Student: The target is a PqqD family protein from Cytophagales, and its site lies mostly along beta strands.

The target sequence is: MIYTINSERILFTQLVEEGVVYDTMKNEYVTLNETFFKILKGIDQGKSSREIVAALCQEYNITQDECLRETNEALKVLEEKAYIKVNG

The starting minibinder, 94 residues long, is: SKERFFQRVMDEVDEIFEEYERRAEAGEDEEELGREVFERLREVWRRFKAEVRREGDPDLARALDEAFAIAYLMGIHYGLSEEFLRELEELMAQ

Predicted structure:
């Protein structure tokens, strides 16, 4: 599945291993943990969800099933917040 | 704590950009307002940076950097000039 950053809503940038997000519609800001930020950055780079899972699985040395589940949960949260969009 | 320090910095950053928005909507010159935003942010940075140095706490240093990363994003959101963004980046490199 292919996602895109909802650039009408959020701006984000990396700070060391973590990231900061500015939600322009709520005028709110949050710090994303390393995992959430890596997922968001992967989407910004045009990676598919499959490519993102593969990268995280390699980096965290966890089972593929657990990595897939955690990545899909994170993507669901980001989509529910409208930080990302499903691109057709 | 890091969270309390971060919030103290962000309270001042938020006030600066809220004032910018009000004055820009009132028709004041946006270029001049942008310079005032930078000057105020520079004062905030210097004051909180001095506190970070006195405390010697790397968590506070990180919190200050996070707050100003958000200030940078706010500058982009409000359409402040490339000169503003460049000057803010230079400030944060100190």

How do they meet?

Tutor: Binder helix 1 lies against target Y29, while helix 3 crosses target L11, F12, T13, L15, V20, Y22 and Y29 and reaches T24 in a loop. All structures and outcomes here are predictions, not measurements, so real binding may differ. Each candidate mutates the template, the best binder so far, and is compared with it.

Student: What does L73->Y/M74->W do?

Tutor: Computed binding goes down sharply. In helix 3, L73 rests against target L11, F12, T13 and Y22, and M74 against Y22 and Y29. With both enlarged, the model cannot place the binder reliably. Crowding is plausible, but neither mutation can be singled out.

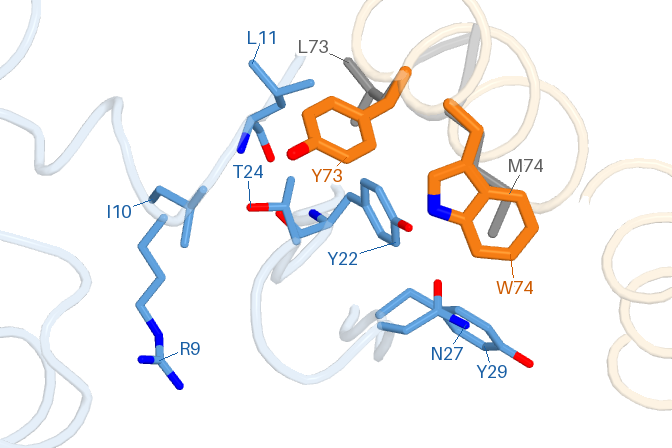
L73->Y/M74->W is laid onto the template's pose near target L11, Y22 and Y29, with old side chains gray, new ones orange and target residues blue. In every panel, a dashed line is a polar contact in that particular model; the text goes by what most predictions agree on, which may be fewer bonds.

Student: And I70->V, in the same helix?

Tutor: Computed binding holds about level, and the template stays. Isoleucine touches target V20 and Y29; valine, one carbon smaller, keeps only Y29. Binder Q7 also loses its hydrogen bond to Y29, at little apparent cost.

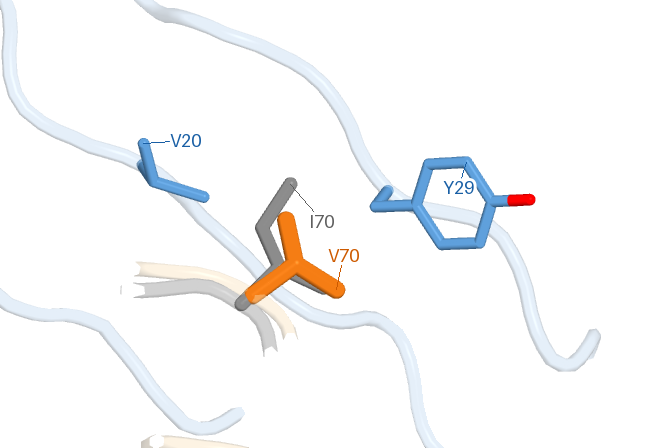
I70->V is shown with target V20 and Y29.

Student: What about Q7->Y in helix 1?

Tutor: By the model, this candidate is far less likely to bind. The glutamine that hydrogen-bonds to target Y29 is gone, and no dependable pose emerges. Since the previous candidate tolerates losing that bond, the bulky ring may be the trouble.

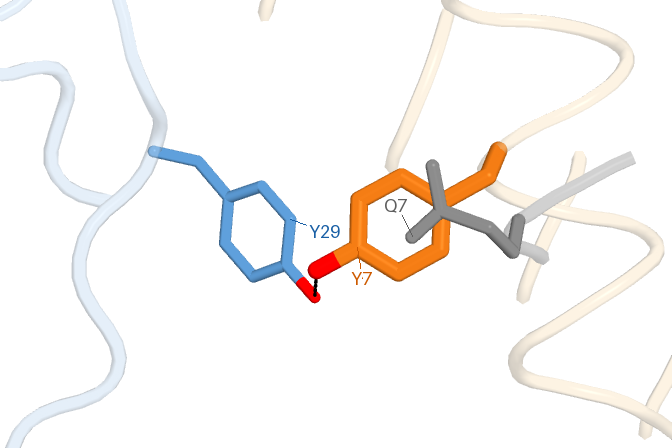
Q7->Y is shown beside target Y29.

Student: How does M74->H fare?

Tutor: Computed binding goes down. Flexible methionine lies against target Y22 and Y29, whereas histidine leaves the binder's placement uncertain. A short, polar ring may fit those tyrosines poorly.

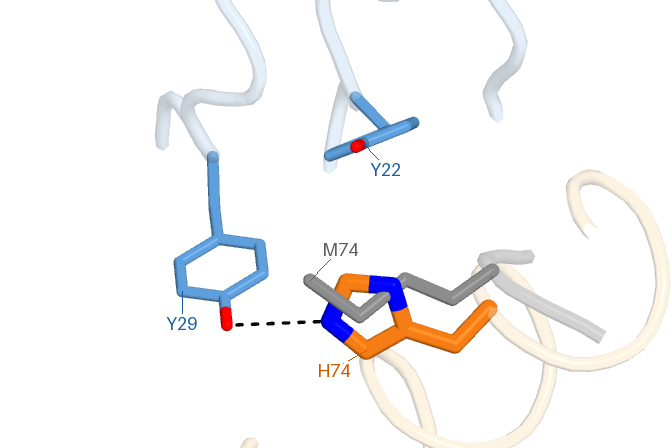
M74->H appears with target Y22 and Y29.

Student: And D65->L in helix 3?

Tutor: Predicted binding hardly moves, so D65 stays. Aspartate only grazes target L15 and leucine only grazes V16, suggesting that little of the added nonpolar surface is buried.

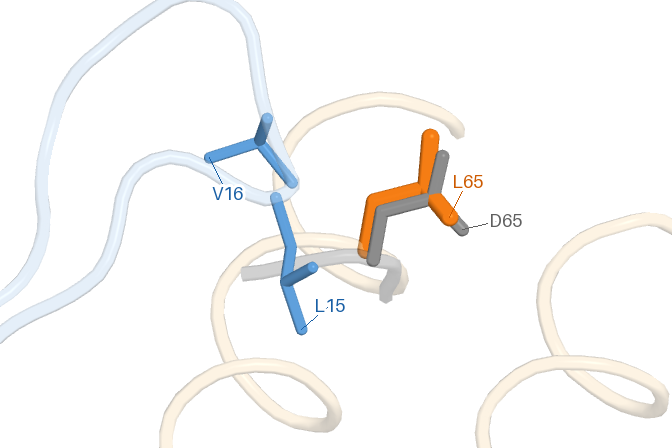
D65->L is drawn with target L15 and V16.

Student: What happens with D14->V in helix 1?

Tutor: The model makes it less likely to bind. Aspartate merely brushes target Y29, yet valine yields no trustworthy pose. The contacts do not explain this.

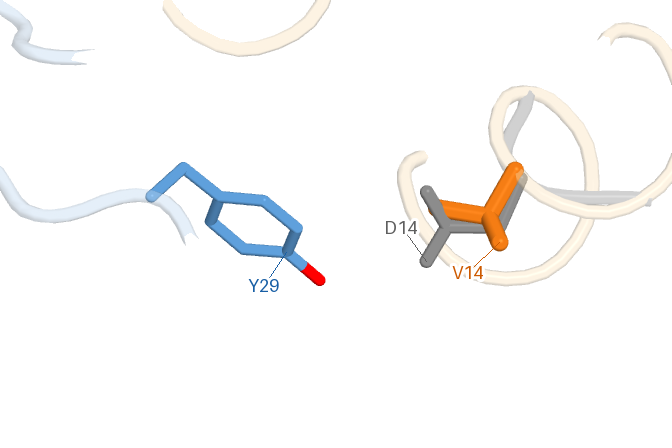
D14->V is laid onto the template's pose beside target Y29.

Student: What about L73->V?

Tutor: Computed binding falls steeply, and the binder's position becomes uncertain. Valine is still nonpolar, but it is shorter and less suited to helices, and probably cannot match leucine's fit against target L11, F12, T13 and Y22.

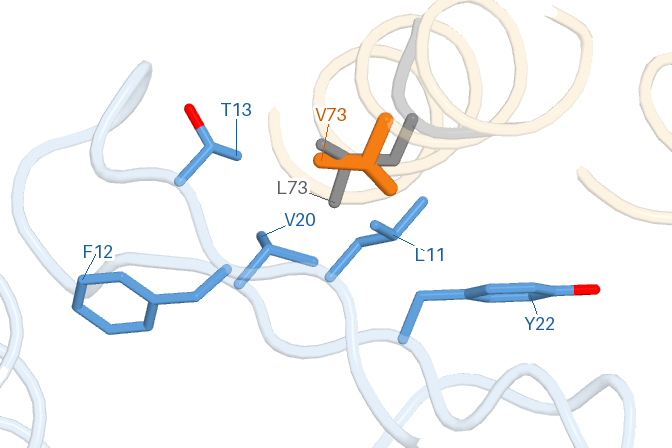
L73->V appears among target L11, F12, T13, V20 and Y22.

Student: And M74->K?

Tutor: It is about as likely to bind, by the model, and M74 stays. Lysine keeps the contacts with target Y22 and Y29 and adds a hydrogen bond to N27, though binder Q7 loses its bond. Its long, flexible chain may imitate methionine where histidine cannot.

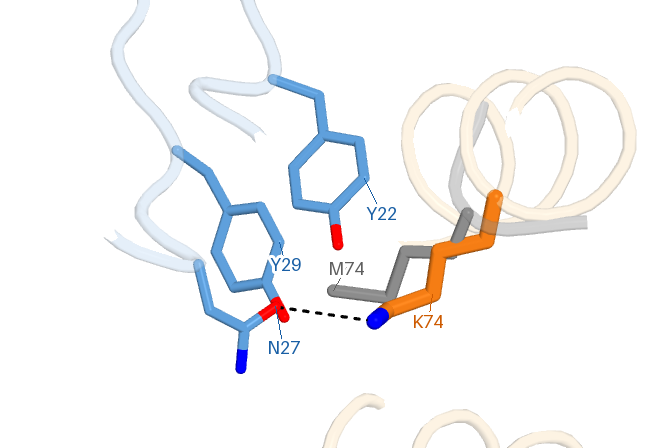
M74->K is shown with target Y22, N27 and Y29.

Student: What does R62->H do in helix 3?

Tutor: Computed binding goes up, and this becomes the template. Arginine has no lasting target contact, while histidine leans on target L15 and hydrogen-bonds to E18. That pairing seems to outweigh binder Q7 losing its bond to target Y29 and binder E66 leaving target V20.

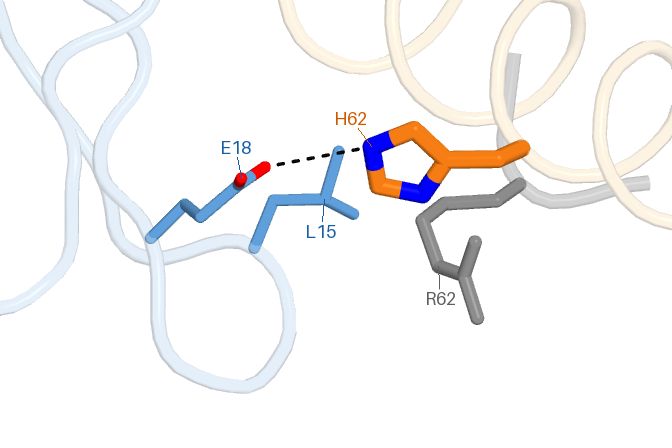
R62->H is drawn with target L15 and E18.

Student: How does I70->V fare on this template?

Tutor: Computed binding is again essentially unchanged, so I70 stays. Valine keeps target Y29 and gives up V20, a contact this position apparently can spare.

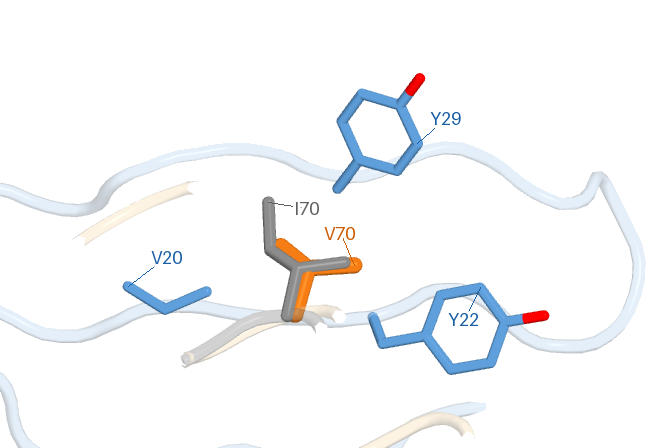
I70->V appears with target V20, Y22 and Y29.

Student: And H62->N/E66->D?

Tutor: The model finds it much less likely to bind. In the template, both residues touch target L15, with H62 hydrogen-bonding to target E18 and E66 to T31. The smaller polar pair gives no reliable pose, perhaps for lack of reach, though their effects cannot be separated.

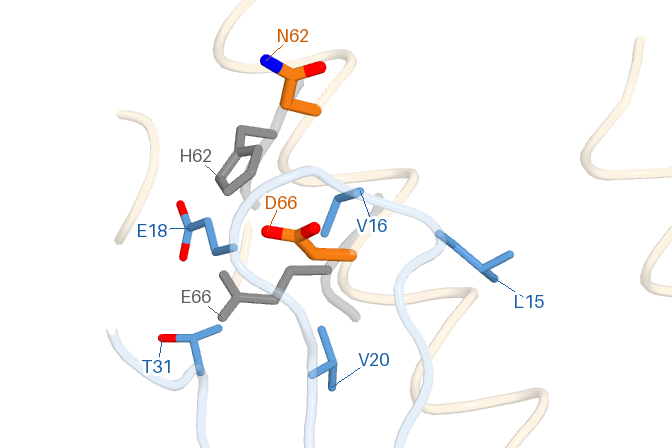
H62->N/E66->D is shown near target L15, E18 and T31.

Student: What about E66->V?

Tutor: Predicted binding goes up, and V66 joins H62 in the template. Valine keeps target L15 and trades the hydrogen bond to T31 for packing against it. A nonpolar group probably suits this patch, and removing a negative charge near target E18 may also help.

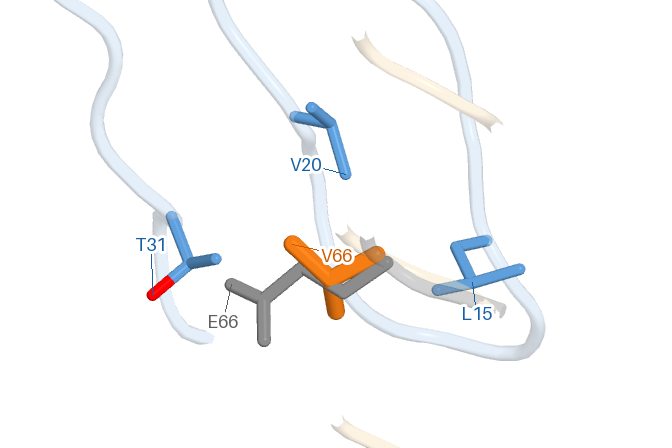
E66->V is drawn with target L15, V20 and T31.

Student: And V66->N?

Tutor: Computed binding goes down a long way. Asparagine leaves target L15 and T31 to touch V20 and hydrogen-bond to E18. Binder Y72 and E89 now meet target L15 in place of binder D65, suggesting that the interface shifts without valine's nonpolar packing.

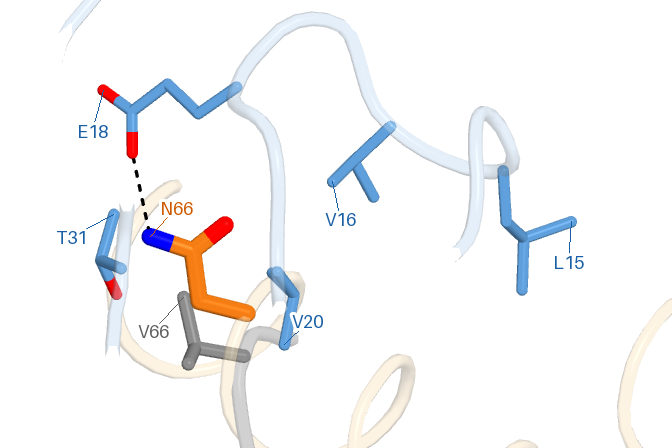
V66->N appears with target L15, E18, V20 and T31.

Student: What does H77->F do, further along helix 3?

Tutor: Binding becomes far less likely in the model. Histidine contacts target Y22 and T24, while phenylalanine keeps only T24. The smaller, polar ring may fit better beside that tyrosine.

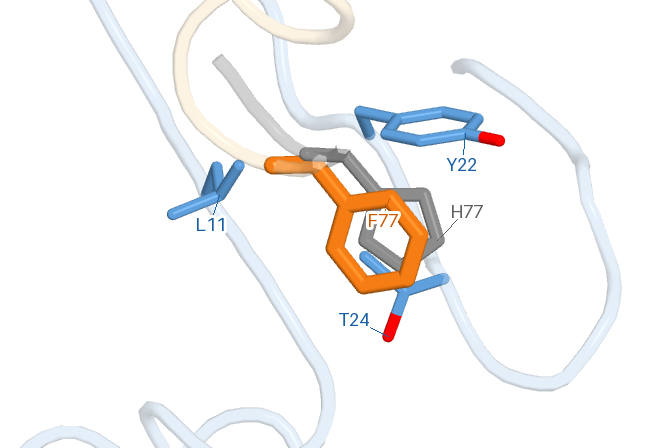
H77->F is shown with target L11, Y22 and T24.

Student: How about F6->E/I70->V?

Tutor: Computed binding rises, and both mutations enter the template. In helix 1, glutamate preserves phenylalanine's packing against target Y29 and adds a hydrogen bond to it. V70 keeps Y29 but loses target V20, and binder V66 gains Y29. The earlier neutral results for I70->V point toward E6, but neither mutation is isolated on this template.

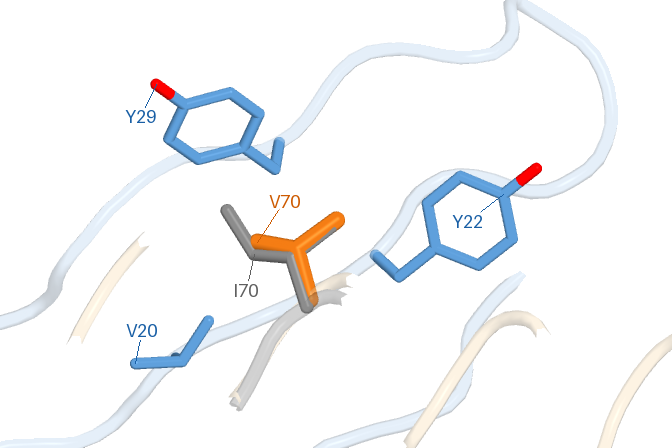
I70->V is drawn with target V20, Y22 and Y29.

Student: And D14->E/L73->Y?

Tutor: Predicted binding drops heavily, with no convincing pose. D14 only skims target N27, whereas L73 nestles among L11, F12, T13, V20 and Y22. Tyrosine may overfill that space, but it never appears without a second mutation, so the blame is uncertain.

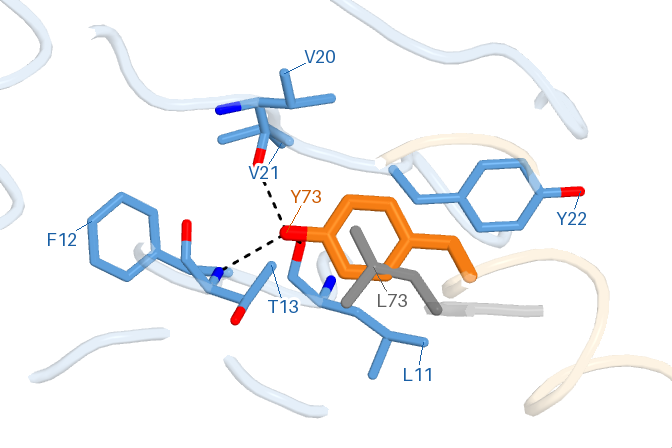
L73->Y appears among target L11, F12, T13, V20 and Y22.

Student: What happens with M10->E in helix 1?

Tutor: Computed binding goes down. Methionine lies against target Y29, which glutamate scarcely reaches, and binder E6 loses its packing there too. A nonpolar chain seems to cover this part of the ring better than a charged one.

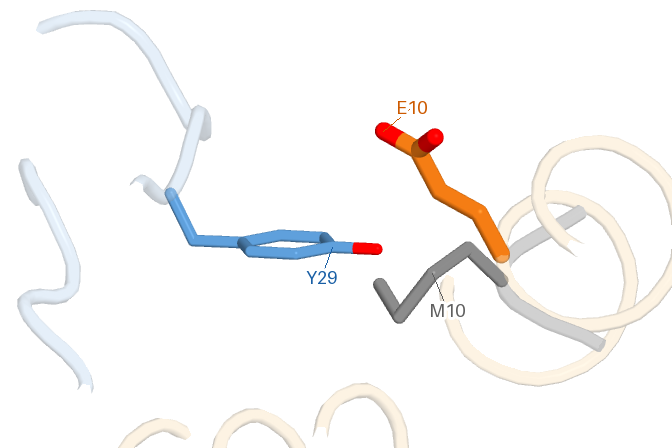
M10->E is shown beside target Y29.

Student: And E6->H?

Tutor: This candidate is much less likely to bind, by the model. Like glutamate, histidine touches target Y29 and hydrogen-bonds to it. Binder V66 loses its Y29 contact, but that hardly explains so large a drop.

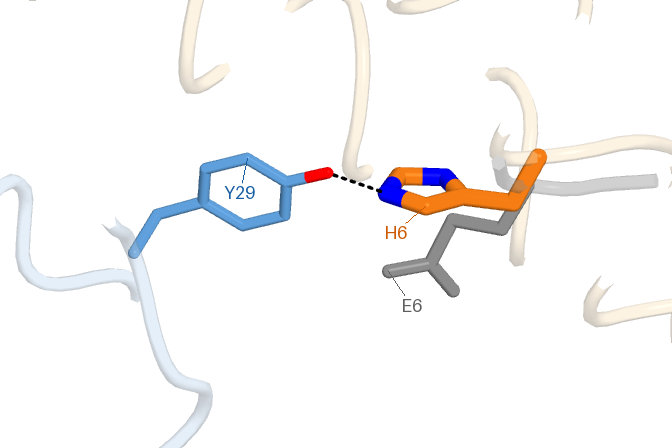
E6->H is drawn beside target Y29.

Student: Which design is best overall?

Tutor: The one carrying F6->E/R62->H/E66->V/I70->V. Its computed binding is far above the start's, and its interface is predicted with confidence.

Its sequence is: SKERFEQRVMDEVDEIFEEYERRAEAGEDEEELGREVFERLREVWRRFKAEVRREGDPDLAHALDVAFAVAYLMGIHYGLSEEFLRELEELMAQ

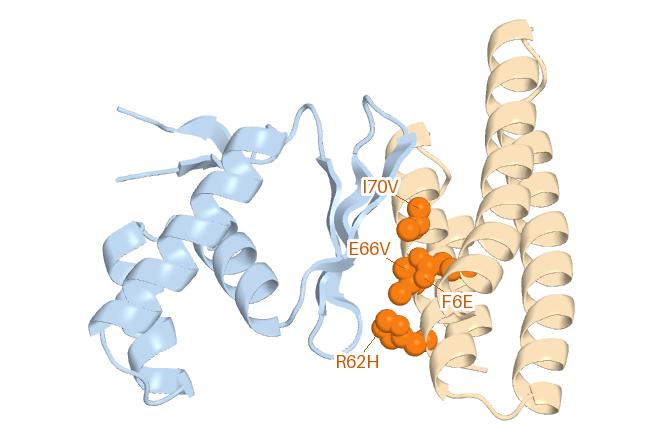
The whole final complex shows the target in pale blue and the binder in pale orange, with side chains that differ from the start as orange spheres.

Student: So what does this target want from a binder?

Tutor: The predictions favor a helix with closely fitted nonpolar side chains across the strands: leucine at 73 against target L11, F12, T13, V20 and Y22, and valine at 66 against L15, Y29 and T31. Histidines flank them, at 62 for a hydrogen bond to target E18 and at 77 against Y22 and T24. Position 70 accepts isoleucine or valine, and 74 a long, flexible methionine or lysine. Binder D65, A69 and I76 add contacts with target L15, V20 and L11, respectively. From helix 1, the favored partners for target Y29 are glutamate at 6 and methionine at 10.

The predictions disfavor valine at binder position 73 or 14, asparagine at 66, histidine at 6 or 74, phenylalanine at 77, tyrosine at 7 and glutamate at 10. Large aromatics at 73 and 74 also look risky, though that evidence comes only from paired mutations.